The target is a DUF3572 domain-containing protein from an unclassified Loktanella.

Target sequence: MTPEYAEIIALQALAHVVADQDLSAAFMGPNGLSAGDMRAGATDPAFLAALLEFLCQRDDWVMAFCDAHGHAYEVPMQARYSLPGNEEVSWT

Starting minibinder sequence: SLFDKIKKKLKKYFKRKDKKIYKAFISIFEFIEDNVPEEFADIYFEDLIEVLEKLDEDDDPDDDDVLEVLRIFIRVFILIKLLNQ

Computed backbone of the complex, before any changes:
């Protein structure tokens, strides 16, 4: 998966989480995140990776996102590891 | 609508791209449109017009240009959803 496609997936996941009040509360509350932090995170690959990792904690969250947006269920995790900044793992 | 105009311009850009990338982009715009009341679209009209003008000026926008447009939309969407609640 290219870094560009991975970022598109991550931004799609961010919009999905923001639109769902239960998901946004589950992400923002424990991490002490404000609306401003969510907006700033849209341009931060580390934040986007953390958002995708959050989404992937539960199979039901992954399935809802992928069903709503037309993705295979492995796509969010593949995107998480394809984002810029995680490419250090793919040096081989 | 204004979203329809933006989608048409992105469709032309994505003609040579992977169909999955195009579908993901369009899905984001449709998702935002469904989650933003139409009466609030007028409040953010200038931001959306600037996006259209930027896409219109580039003969061949690269992937970074298109991603920057998407980031602008997402930041506006977050503002609408989290601050209007």
């Amino acid at each position: 998966m290219t870094p560009e496609y991975a970022e598109i997936i991550a931004l799609q996941a961010l919009a999905h989480v923001v639109a769902d009040q239960d998901l946004s509360a589950a992400f923002m509350g424990p991490n002490g995140l404000s609306a401003g932090d969510m907006r700033a995170g849209a341009t931060d690959p580390a934040f986007l990776a953390a958002l995708l990792e959050f989404l992937c904690q539960r199979d039901d969250w992954v399935m809802a996102f992928c069903d709503a947006h037309g993705h295979a269920y492995e796509v969010p995790m593949q995107a998480r590891y394809s984002l810029p900044g995680n490419e250090e793992v793919s040096w081989t | 609508s204004l979203f329809d105009k933006i989608k048409k311009k992105l469709k032309k850009y994505f003609k040579r791209k992977d169909k999955k990338i195009y579908k993901a982009f369009i899905s984001i715009f449709e998702f935002i449109e469904d989650n933003v009341p139409e009466e609030f679209a007028d409040i953010y009209f200038e931001d959306l017009i600037e996006v259209l003008e930027k896409l219109d000026e580039d003969d061949d926008p690269d992937d970074d240009d298109v991603l920057e447009v998407l980031r602008i939309f997402i930041r506006v969407f977050i503002l609408i959803k989290l601050l209007n609640q």

All structures and binding outcomes described here are computed predictions, and none has been measured.

The first candidate, I21F+F25R, is expected to leave affinity about the same. In binder helix 2, Phe21 keeps the isoleucine's contact with target Tyr5 and adds target Ile8, while Arg25 lies against Ile8 as the phenylalanine did. Binder Leu67 loses Ile8, so packing may simply be redistributed. The starting sequence remains the working design.

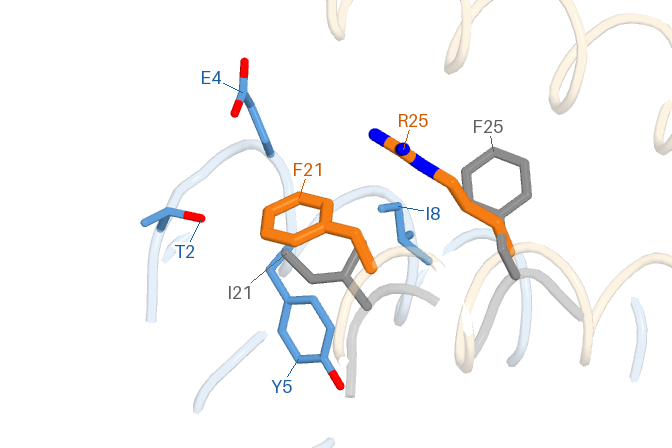
I21F+F25R, with old side chains in gray, new ones in orange, and target Thr2, Glu4, Tyr5 and Ile8 in blue. Here and below, any dashes link polar atoms that lie close in one sampled model; some don't hold up in repeat predictions, and the text doesn't count them.

L70M, in binder helix 4, is expected to reduce affinity. Leu70 rests on target Ile8 and Leu11, whereas the methionine variant cannot be placed reliably. This nonpolar patch may prefer a branched side chain to a longer, more flexible one.

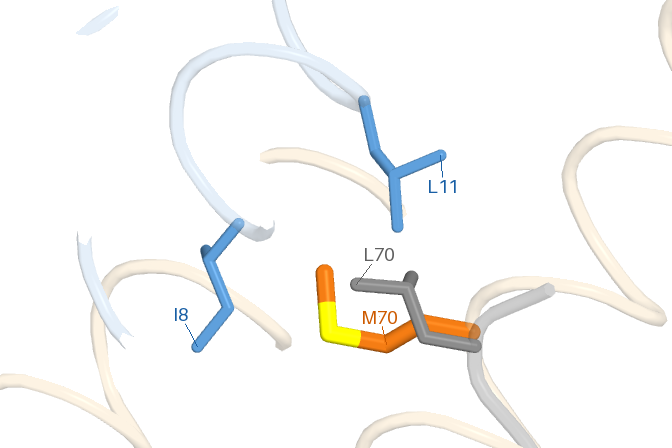
L70M beside target Ile8 and Leu11.

The helix 4 pair L70I+I78R is expected to reduce affinity greatly. Binder Ile78 sits among target Leu14, Val18, Met38 and Arg39, where an arginine would plausibly bury charge near another positive group. The modelled complex is uncertain, however, and reshaping position 70 may also contribute.

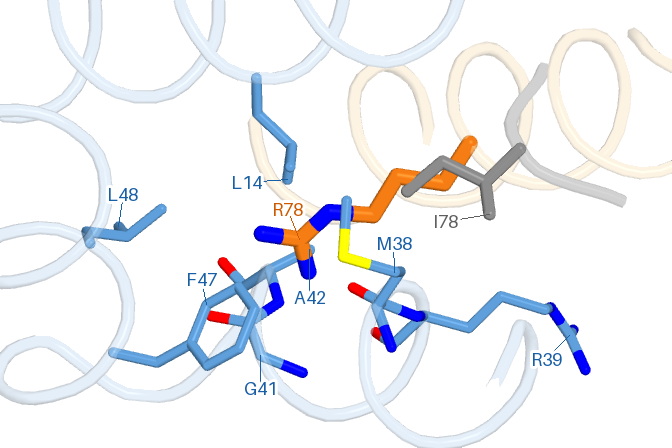
I78R overlaid on the working design's pose, with target residues including Leu14, Met38 and Arg39.

With L70Q+R71E, a large reduction in affinity is expected. Binder Arg71 forms a salt bridge with target Glu7 and touches target Thr43. Glutamate would turn that attraction into repulsion, while Gln70 would bring an amide to a hydrophobic patch. Both are inferences, since no dependable binding mode emerges.

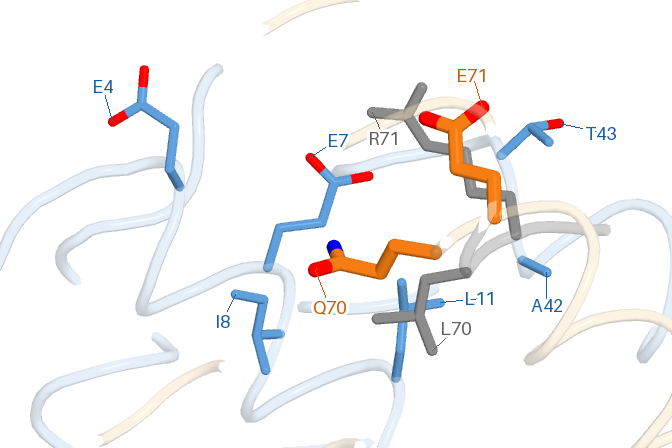
L70Q+R71E overlaid on the working design's pose, near target Glu7, Ile8, Leu11 and Thr43.

L70N alone is expected to reduce affinity sharply. The variant has no well-defined placement, but a short, polar asparagine probably covers target Ile8 and Leu11 poorly. The milder penalty for methionine fits a need for both hydrophobicity and shape here.

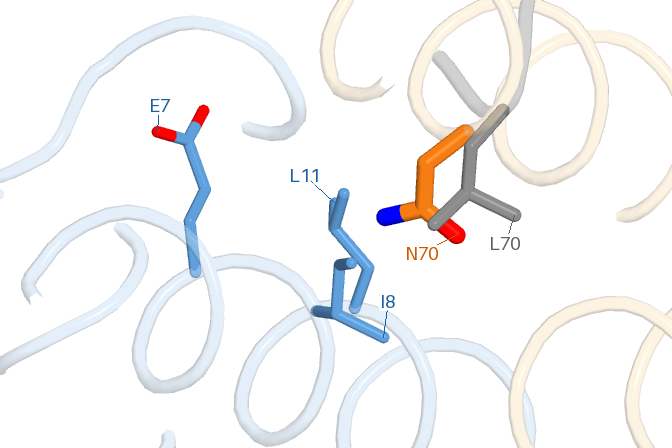
L70N with target Glu7, Ile8 and Leu11.

The candidate I21P+F77K is expected to reduce affinity greatly. In the working design, Ile21 meets target Tyr5, and Phe77 in helix 4 covers target Ala15, Val18 and Ala19. Proline could distort helix 2 and lysine could put charge on a nonpolar surface, but the variant's docking is unresolved and the effects cannot be separated.

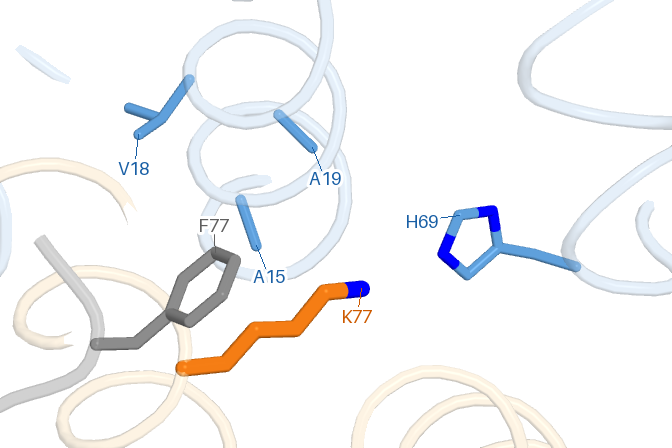
F77K with target Ala15, Val18, Ala19 and His69.

For F31K+L67H, affinity is expected to be much reduced. Phe31 in binder helix 2 nestles among target Ala15, His16, Ala19 and His69, and Leu67 in helix 4 lies along target Glu4, Glu7 and Ile8. Either polar replacement could spoil this packing, though no trustworthy complex is available to show how.

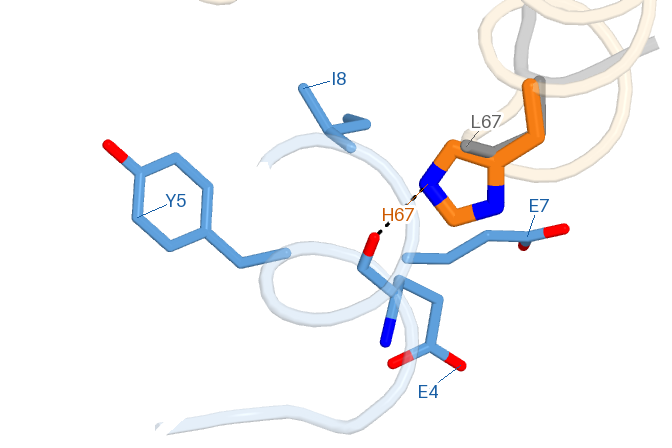
L67H with target Glu4, Tyr5, Glu7 and Ile8.

K20R is expected to make little difference to affinity. At this helix 2 position, lysine and arginine both lean on target Tyr5, suggesting that either long, basic side chain serves. The working design is still the starting sequence.

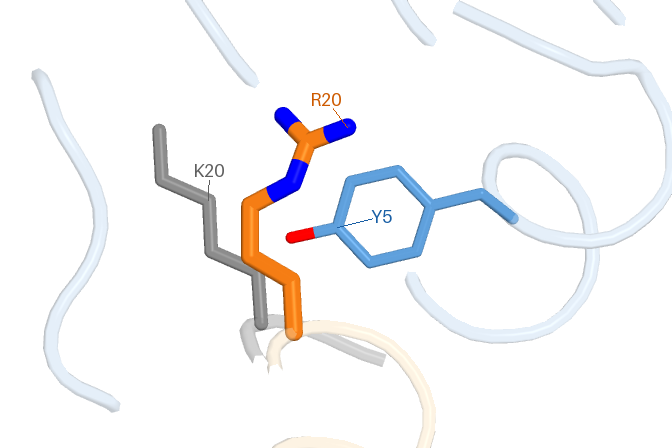
K20R beside target Tyr5.

R71K+K81M, both in helix 4, is expected to enhance affinity. Lys71 preserves the salt bridge to target Glu7 and the contact with Thr43, and also reaches target Leu11. Met81 keeps target Val18 and adds Ala19, an uncharged match for these nonpolar residues. Binder Ile28 also gains target Ile8. Better hydrophobic coverage may explain the result, although neither substitution is isolated. Both enter the working design.

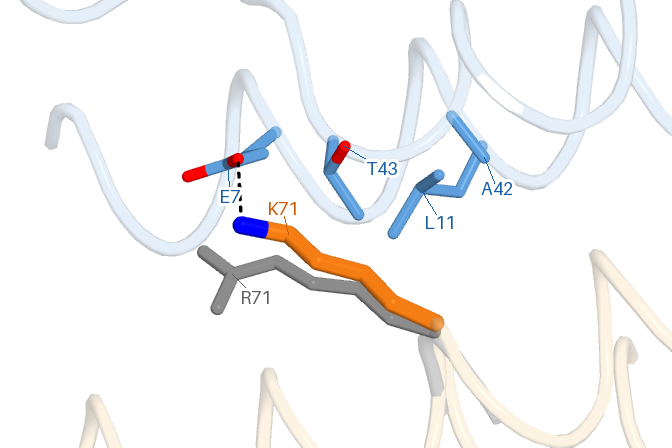
R71K with target Glu7, Leu11, Ala42 and Thr43.

The helix 2 substitution I28S is expected to enhance affinity greatly. Ile28 presses against target Ile8 and Gln12, whereas Ser28 hydrogen-bonds to Gln12. Binder Ser27 shifts its hydrogen bond from Gln12 to the backbone of target His69, binder Ala24 regains a backbone hydrogen bond to Gln12, and binder Ile21 reaches Ile8. Binder Asp63 also leaves the like-charged target Glu4. A small hydroxyl side chain seems to suit the glutamine amide and let the helix settle. Ser28 is carried forward.

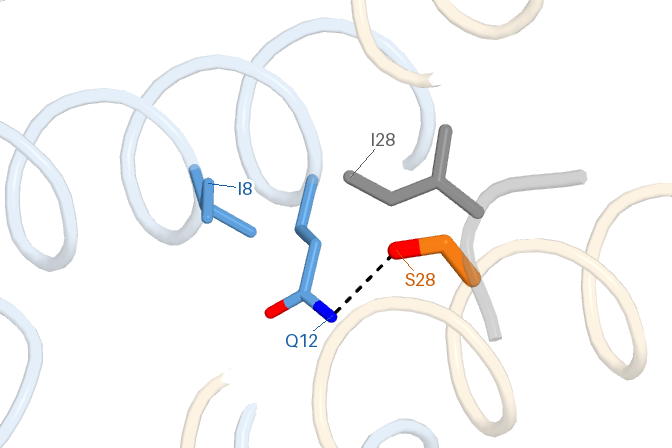
I28S with target Ile8 and Gln12.

F31L+E68S is expected to reduce affinity greatly relative to this new working design. Leu31 retains only target Ala15, giving up His16, Ala19 and His69, and other helix 2 residues lose target Tyr5 and Ile8. Position 68 in helix 4 makes no persistent contact before or after, so the contacts point tentatively to the missing ring.

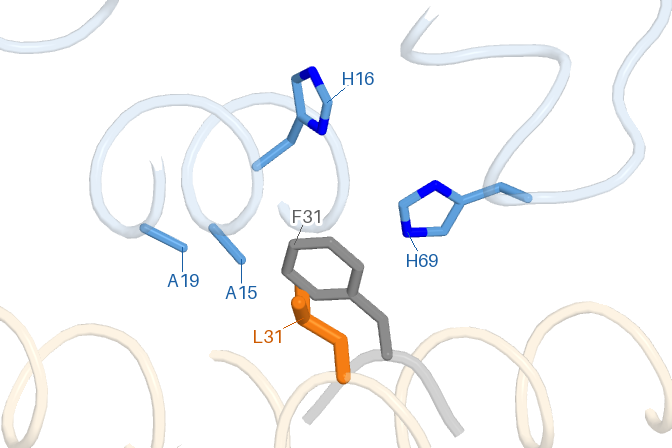
F31L with target Ala15, His16, Ala19 and His69.

With L82I, near the end of helix 4, affinity is expected to be strongly reduced. Leu82 contacts target Val18, Ala35 and Met38, and isoleucine trades Val18 for Arg39. Binder Ile21 and Phe25 also lose target Ile8, and binder Asn35 loses target Ala19. Branching closer to the backbone may alter how the whole binder seats.

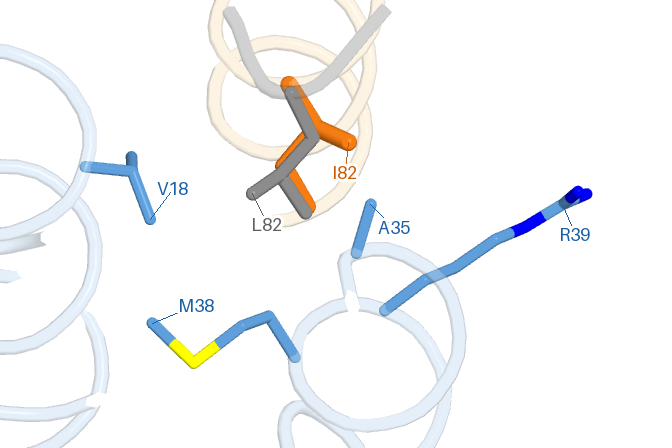
L82I with target Val18, Ala35, Met38 and Arg39.

A24L+D64K is expected to reduce affinity. In helix 4, Lys64 replaces an aspartate's repulsion of target Glu4 with a salt bridge. In helix 2, Leu24 touches target Tyr5 and Ile8 but lacks the backbone hydrogen bond to target Gln12, and binder Ser27 loses its bond to target His69. Added bulk may displace helix 2 enough to outweigh the new charge pair.

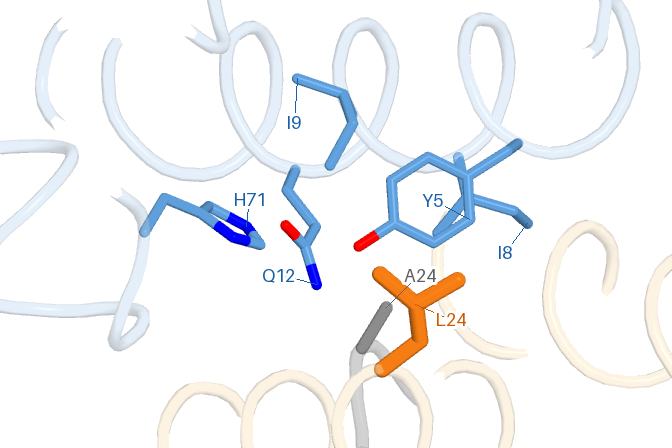
A24L with target Tyr5, Ile8, Ile9, Gln12 and His71.

On its own, F31L is expected to reduce affinity greatly. Leucine only grazes target Ala15, His16 and His69 and no longer reaches Ala19. This substitution therefore suffices for a large predicted loss without E68S, probably because leucine cannot fill the space as a broad aromatic ring does.

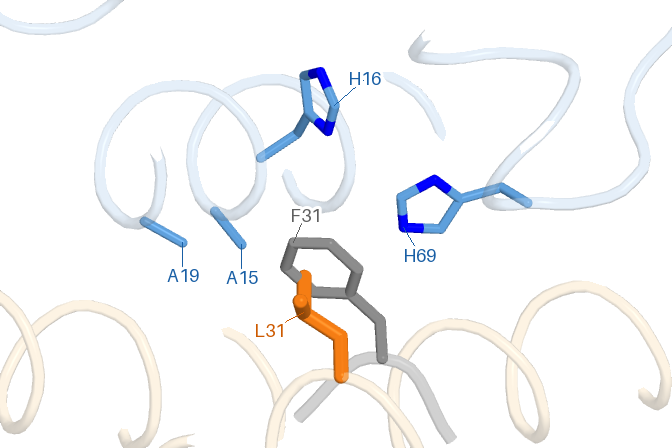
F31L amid target Ala15, His16, Ala19 and His69.

For L67Y, essentially unchanged affinity is expected. Leu67 now makes only glancing contact with target Glu4. Tyrosine engages it more fully, while binder Ser27 loses its packing against target His69. Position 67 appears peripheral in this pose, and the working design keeps leucine.

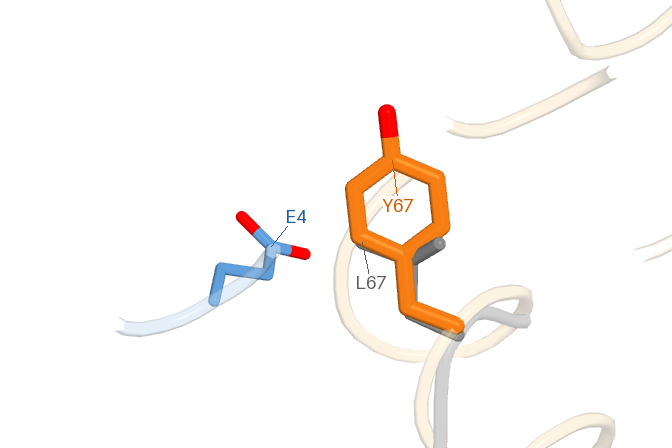
L67Y beside target Glu4.

Combining D64K+L82I is expected to reduce affinity steeply. Here Lys64 merely brushes target Glu4, with no salt bridge, and Ile82 again exchanges target Val18 for Arg39 as helix 2 loses contacts with target Ile8. The resemblance to L82I alone suggests that removing the repulsion at position 64 cannot compensate.

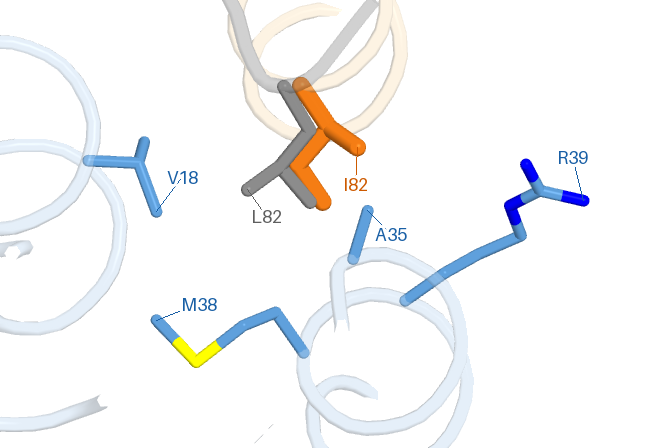
L82I among target Val18, Ala35, Met38 and Arg39.

The substitution I78A is expected to reduce affinity greatly. In the working design, Ile78 fits against target Leu14, Ala15 and Val18, while alanine scarcely reaches target Val18, Met38 and Arg39. Binder Ser27 also leaves target His69. The shorter side chain probably opens a gap in the hydrophobic interface, and it is not retained.

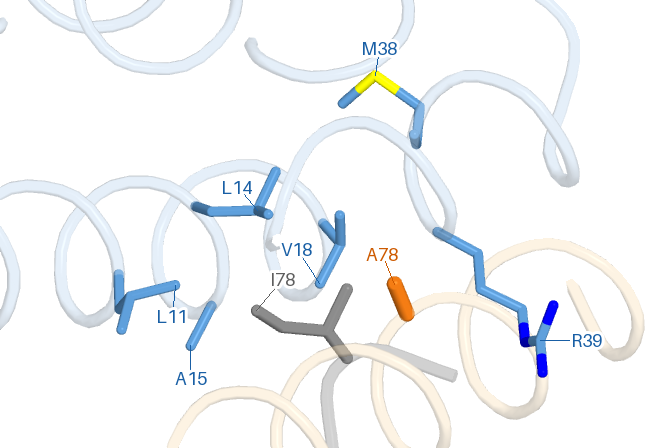
I78A with target Leu14, Ala15, Val18, Met38 and Arg39.

The best design overall carries I28S+R71K+K81M, which together are expected to enhance affinity greatly over the start, and its interface is predicted with confidence.

Final sequence: SLFDKIKKKLKKYFKRKDKKIYKAFISSFEFIEDNVPEEFADIYFEDLIEVLEKLDEDDDPDDDDVLEVLKIFIRVFILIMLLNQ

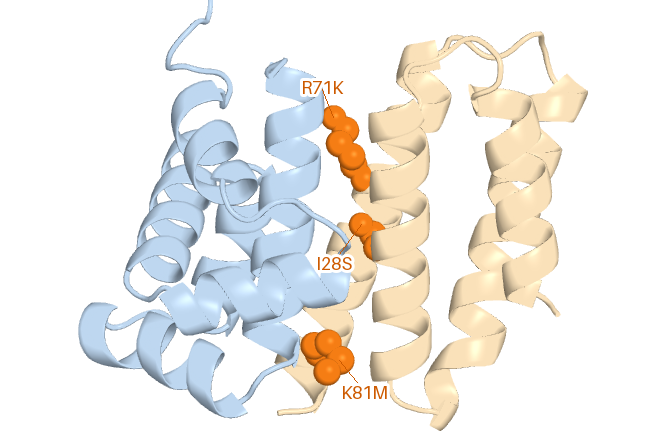
The final complex, with the target in pale blue, the binder in pale orange and the I28S+R71K+K81M side chains as orange spheres.

The predictions favor a binder that pairs a closely fitted hydrophobic helix with a partly polar one. On binder helix 4, Ile74, Phe77, Ile78, Met81 and Leu82 cover target Leu11, Leu14, Ala15, Val18, Ala19, Ala35 and Met38. Position 78 calls for nonpolar bulk, position 82 for leucine over isoleucine, and position 71 probably for a positive charge facing target Glu7. Leucine is also preferred at position 70, although it was varied only in the starting design and has no steady contact in the final one. On binder helix 2, the models favor a small hydrogen-bonding residue at position 28 facing target Gln12, probably a small one at position 24, and an aromatic ring at position 31 beside target His16 and His69.

Binder positions 20, 21, 25 and 67 tolerate some change. The predictions disfavor polar residues at position 70, shortening Ile78 and, less certainly, charge at positions 31, 77 or 78 or proline in helix 2. They also disfavor the seemingly conservative F31L and L82I, so this target appears to need the matching shape as well as hydrophobicity.